Designing a minibinder for a phosphohistidine phosphatase

A histidine surrounded by arginines marks the phosphate-binding pocket of our target, a phosphohistidine phosphatase from Bacteroidota. The structures and binding outcomes that follow are all computed predictions, and none comes from an experiment.

Target sequence: MKQVVIVRHGKAVPYGYEDDFTRDLRERGKNDAKLVSKDLKKQGVIPDTIISSPAKRAYKTAMIFAENLDFKRQDIITVEDIYDGLSTHEFLELIHKLPPSSNTVFFFGHNPGFYYYVCNLLDEFFSDMPTTSTVGINFDVDNWEQVEARSGKLKFHLVPRMFK

Starting binder: MKIRRKPDGKLLITYEIAPGVIVDVEVEVDEDDRPYHKRFLKRNGLTFDQYAEFLLMRELRRRGL

Co-folded model of the target and the binder:
Amino acid sequence: MKQVVIVRHGKAVPYGYEDDFTRDLRERGKNDAKLVSKDLKKQGVIPDTIISSPAKRAYKTAMIFAENLDFKRQDIITVEDIYDGLSTHEFLELIHKLPPSSNTVFFFGHNPGFYYYVCNLLDEFFSDMPTTSTVGINFDVDNWEQVEARSGKLKFHLVPRMFK
Amino acid sequence: MKIRRKPDGKLLITYEIAPGVIVDVEVEVDEDDRPYHKRFLKRNGLTFDQYAEFLLMRELRRRGL
């Protein structure tokens, strides 16, 4: 069994003051990431691999998750194409290239792309994905190359307001 | 389907859900990812209307419509 956890970055400072790539998380965004990742730890959902957009708001969300889930920050992998707007087909190809030894992979990135990816991997998904939404999807497969569109099963959808 | 951007940044989508029954649906467009939005749509060959329809269907589903 393989698990993909899709995380939309936390709430960031408004567009307009900094270059979009370097926009930082608000305190709310940092706190939301802590709340969600601590709940994941309680549930025993621990990443083997973390892949993030290199944009500051996504990467910092990933670092907060990593800290609370005992994942080494230095092992976070950045993929520029996530920031560049990968198609659903290209995202699936990225999944197919995941290491065979990894069973639980966390992706950090942006809407609307991440919402489209979730909708592509599941048969049906109509929930909203606010910032820090964390969607766990299980695949009953032995290796990542067997993951197909609409073949995932939704295991959890965490949003920060659940913990406030 | 008609789409208008409100001063607060939300989209107002006017849609006929049944013959003669017209609803206005407000959909939040998240400013956090606005420049990413443009790159994603361009890379994926999506029009703004297709994206707006996607947002509309999410909101209608959330309302049980």

The binder offers an acidic loop, carrying D30, D32 and D33, to the pocket around target H9. Its first helix lies across target G85, P112 and G113, and its second meets target Y115, Y116 and F126. Each mutant is compared with its parent, the best design so far, and its mutations are kept only if it ranks better.

We begin with D30Q and F40T, which together rank far worse. In the parent, D30 forms a salt bridge with target R8, and F40, on the first helix, covers target G85, P112, G113 and Y116. The mutant cannot be placed reliably on the target, and we cannot separate the two effects.

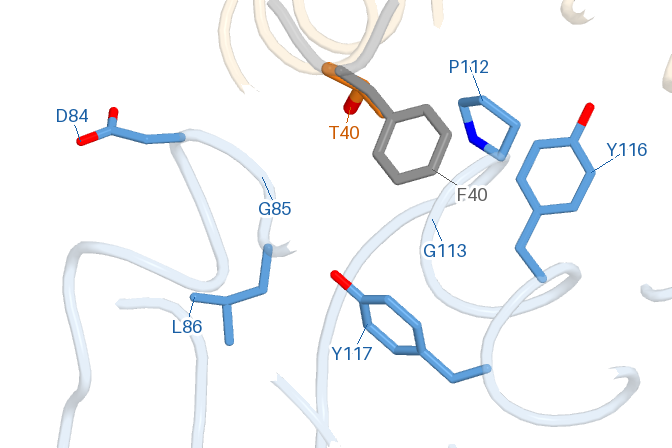
F40T is shown near target G85, P112, G113 and Y116, with the old side chain gray, the new one orange and the target's residues blue. Throughout, dashed lines are the polar contacts of just the one model drawn; the text counts only contacts that most of the models share.

P35E, early in the first helix, is predicted to improve binding. Like proline, glutamate rests against target Y15 and D20, but it adds a backbone hydrogen bond to Y15, plausibly because it has the amide hydrogen that proline lacks. Binder R34 also gains contact with that tyrosine, and binder R39 pairs with target D20. E35 is kept.

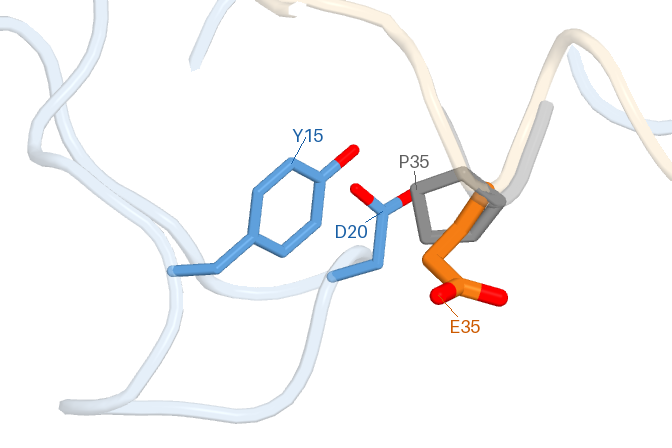
P35E is shown with target Y15 and D20.

Combining D30Q with R61W leaves the ranking about the same. Glutamine trades the salt bridge for hydrogen bonds to target R8 and N111. On the second helix, tryptophan lies against target F126, as arginine did, and also against target E124. That D30Q is tolerated here casts suspicion on F40T in the earlier pair.

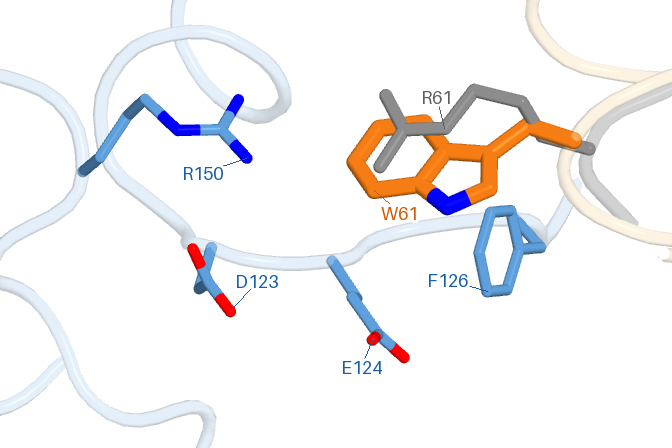
R61W is shown with target E124, F126 and R150.

The loop mutation D32E is expected to help. Glutamate preserves the salt bridge to target K11 and the hydrogen bond to the backbone of target A12, and adds a salt bridge to target R23. Its extra methylene probably lets the charge reach both basic residues. E32 joins the parent.

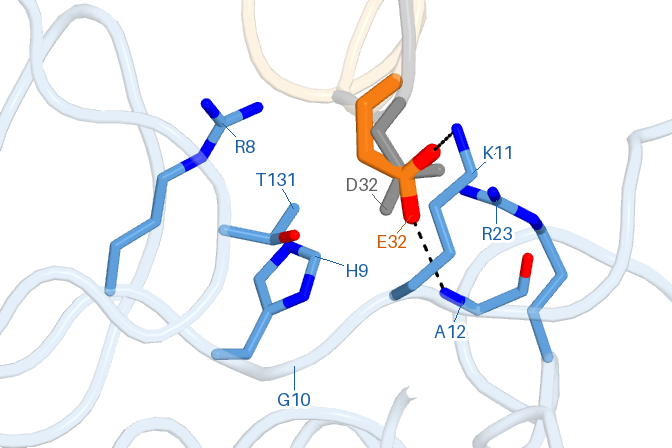
D32E is shown with target H9, K11, A12 and R23.

The mutant carrying E32M and R43I ranks far worse. It removes the charges that pair E32 with target K11 and R23, and R43, on the first helix, with target D81 and E90. Hydrophobic side chains cannot make those salt bridges, but no trustworthy model of the complex emerges to show what happens instead.

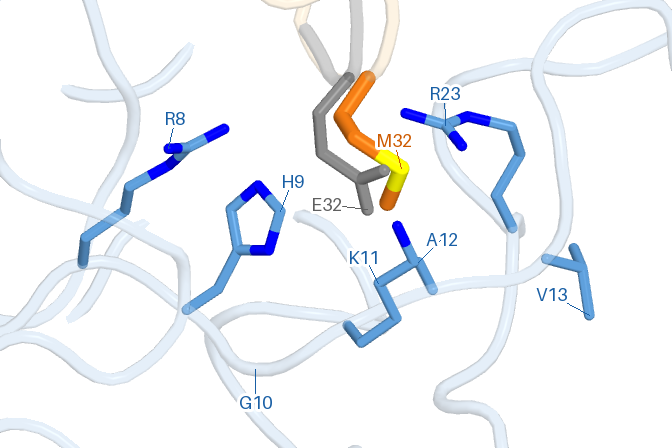
E32M is shown with target H9, K11 and R23.

On its own, E32W is predicted to impair binding. Tryptophan leans on target K11 and P14 and keeps the backbone hydrogen bond to target R23, but loses both salt bridges and the bond to target A12. Bulk seems a poor substitute for charge here.

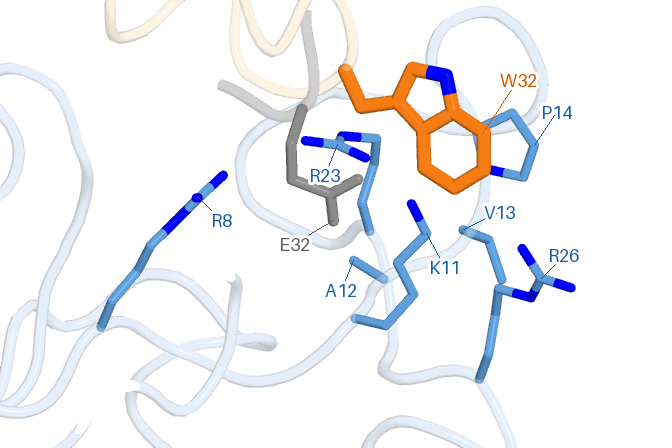
E32W is shown with target K11, P14 and R23.

R62K, near the end of the second helix, makes little predicted difference. Lysine keeps the salt bridge to target D128 and touches target F126, though it gives up arginine's hydrogen bond to that residue's backbone. Either positive side chain appears to serve, and R62 stays.

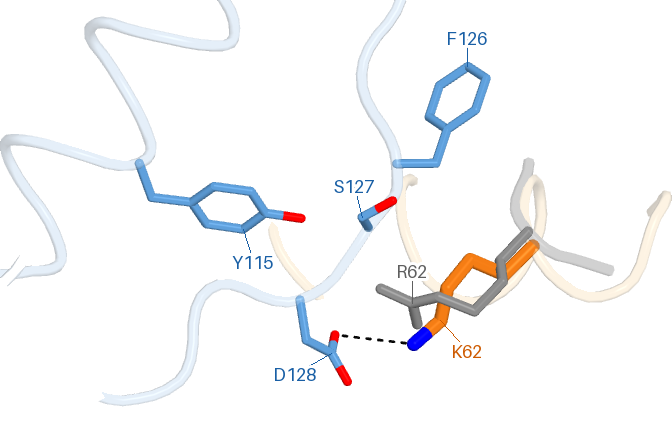
R62K is shown with target F126 and D128.

With F40Y, the design ranks about level with its parent. The ring covers the same target patch, and tyrosine adds a hydrogen bond to the backbone of target L86. Other hydrogen bonds appear nearby, while binder D33 loses contact with target H110, so gains and losses may cancel. The parent retains F40.

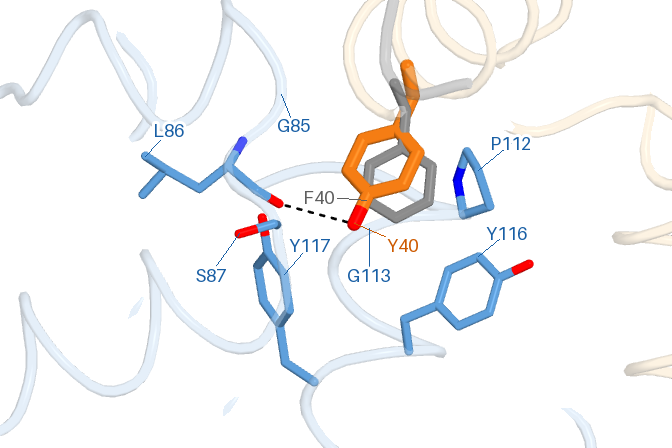
F40Y is shown with target G85, L86, P112 and Y116.

R43V together with R61K is predicted to be roughly neutral. Valine loses the salt bridges to target D81 and E90 and only grazes the surface. Lysine stays on target F126 without the bridge to target E124. These ion pairs seem dispensable, perhaps because water competes for them, which makes E32M the likelier cause of the drop seen with E32M and R43I.

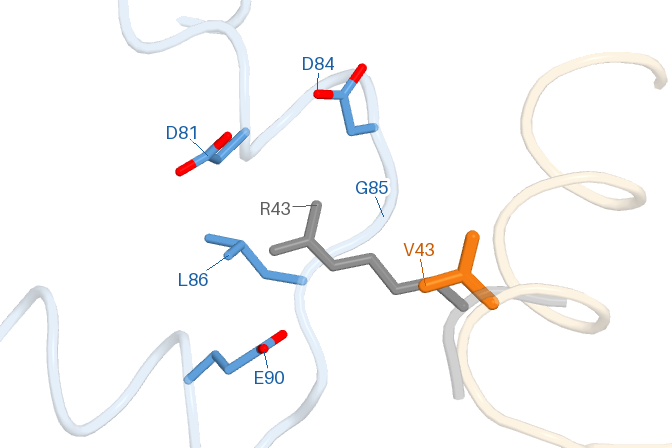
R43V is shown with target D81, D84, G85 and E90.

Back in the loop, E32L is expected to hurt. Leucine touches target H9 and A12 but cannot pair with target K11 or R23, and binder D33 loses its hold on target H110. Two hydrophobic residues of different size have now each ranked below glutamate, suggesting that its charge is what counts.

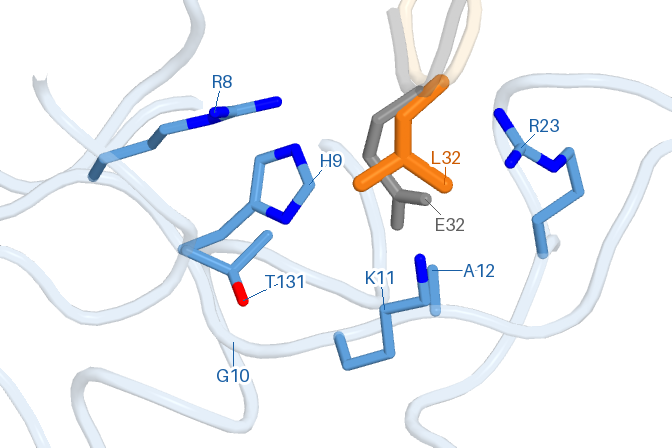
E32L is shown with target H9, K11, A12 and R23.

Introducing E31K and D33G gives a design that ranks far worse. E31 only brushes target Y15, and lysine finds no lasting partner. D33, however, forms salt bridges with target R8 and R57 and hydrogen bonds with target H9, H110 and N111, much as a phosphate might. Glycine loses all of these, so it is the likelier cause, although neither mutation is tested alone.

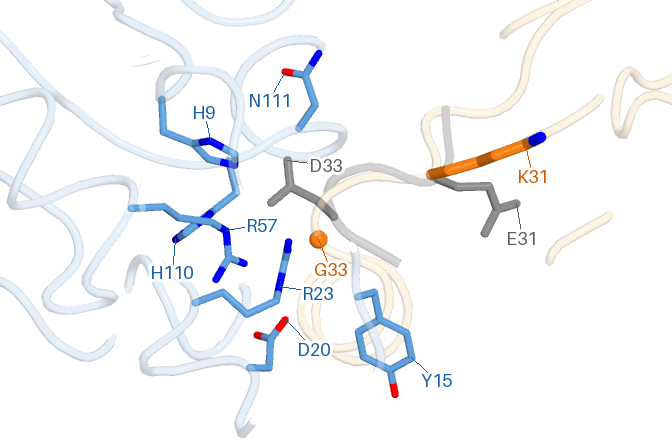
D33G and E31K are shown with target H9, Y15, R23, R57 and H110.

In the first helix, Y36E with H37W is predicted to impair binding. Tyrosine fits among target Y83, G85 and the stretch from H110 to G113, whereas glutamate keeps only H110. Tryptophan meets target P112 just as histidine did. The lost tyrosine packing offers an explanation, but the added bulk next door may contribute.

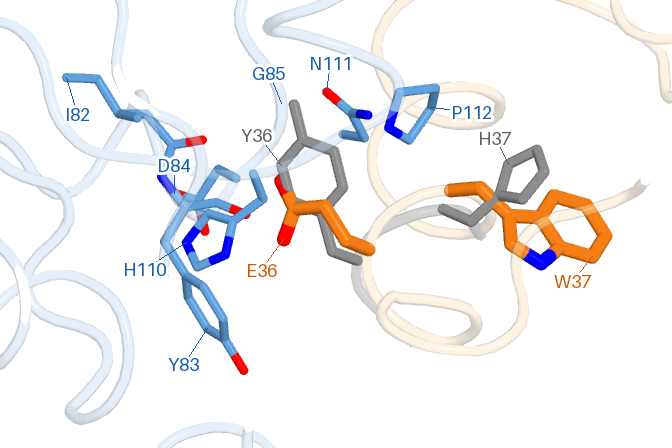
Y36E and H37W are shown with target Y83, G85, H110 and P112.

The pairing of R34P and R61K ranks better. Proline stays against target Y15 but loses a backbone hydrogen bond to it, and lysine again keeps target F126 while releasing E124. In the pocket, target R23 switches its salt bridge from binder E32 to D33, which lets go of target R8. These contacts do not readily explain the gain, though proline may steady the start of the first helix. Both mutations are carried forward.

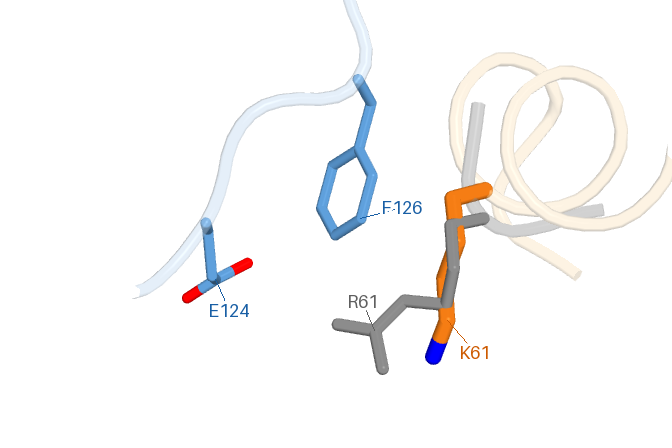
R61K is shown with target E124 and F126.

Y36L plus K61E is expected to hurt greatly. Leucine still touches target Y83 and H110, but loses tyrosine's other packing and its hydrogen bond to the backbone of target G113. Glutamate remains on target F126, bringing a negative charge near an acidic stretch. Either mutation could matter, though both mutants lacking Y36 fall behind their parents.

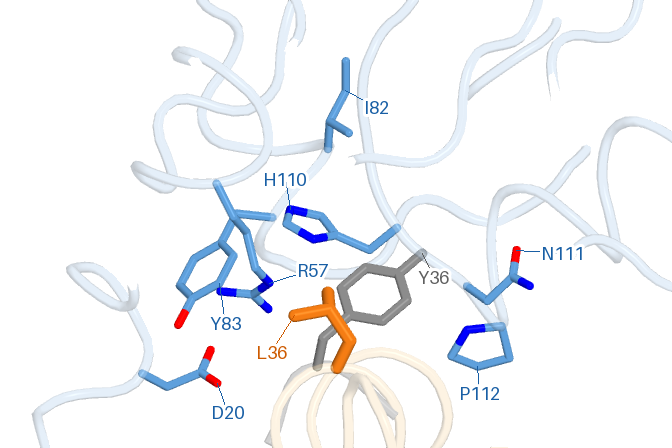
Y36L is shown with target Y83, H110, N111 and P112.

When E35R accompanies F54V, the design ranks worse. Arginine keeps glutamate's contacts with target Y15 and D20 and removes the close approach of two negative charges. On the second helix, F54 spans target Y115, Y116 and C119, while valine reaches only Y116. That smaller hydrophobic contact is the more plausible cause, though it is not isolated.

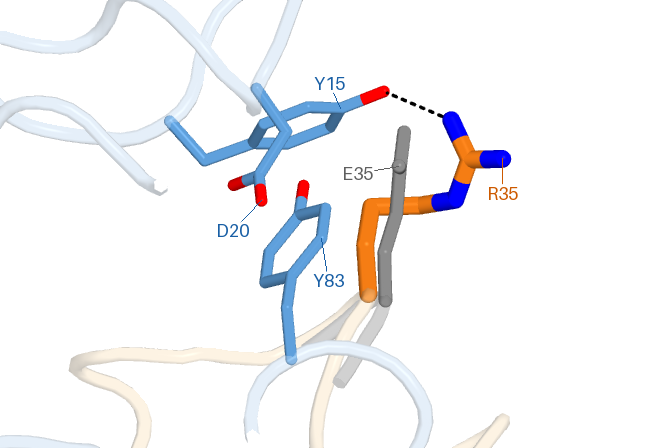
E35R is shown with target Y15, D20 and Y83.

The single mutation F40V is predicted to impair binding severely. Valine still meets target G85, P112 and G113 but falls short of L86 and Y116. Since tyrosine is tolerated and the threonine-containing mutant ranks far worse, this position appears to need the reach and flat face of an aromatic ring.

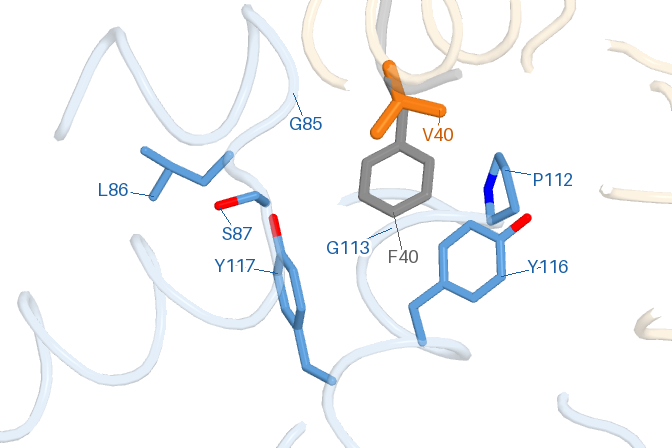
F40V is shown with target G85, L86, P112, G113 and Y116.

The best design overall carries D32E, R34P, P35E and R61K. It ranks far better than the starting binder, and its interface is predicted with confidence.

Final binder: MKIRRKPDGKLLITYEIAPGVIVDVEVEVDEEDPEYHKRFLKRNGLTFDQYAEFLLMRELKRRGL

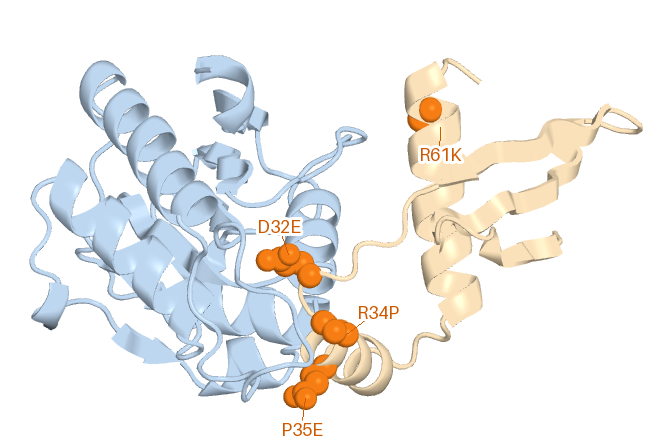
The final complex is shown with the target pale blue, the binder pale orange and the side chains that differ from the start as orange spheres.

For this target, the predictions favor an acidic loop in the basic pocket and aromatic packing beside it. Binder position 32 does best with glutamate, near target K11 and R23, and position 40 with phenylalanine or tyrosine, reaching target Y116. Evidence from paired mutations also supports keeping binder D33 against target H9 and H110, Y36 between target Y83 and P112, and F54 on target Y115 and Y116. Near target Y15, the favored binder has glutamate at 35 and proline at 34, the latter tested only alongside K61.

Binder positions 30, 43, 61 and 62 look more forgiving, even where they form salt bridges. The changes to avoid, by these predictions, are removing the negative charge at 32 or 33 and replacing the rings at 36, 40 or 54 with smaller side chains.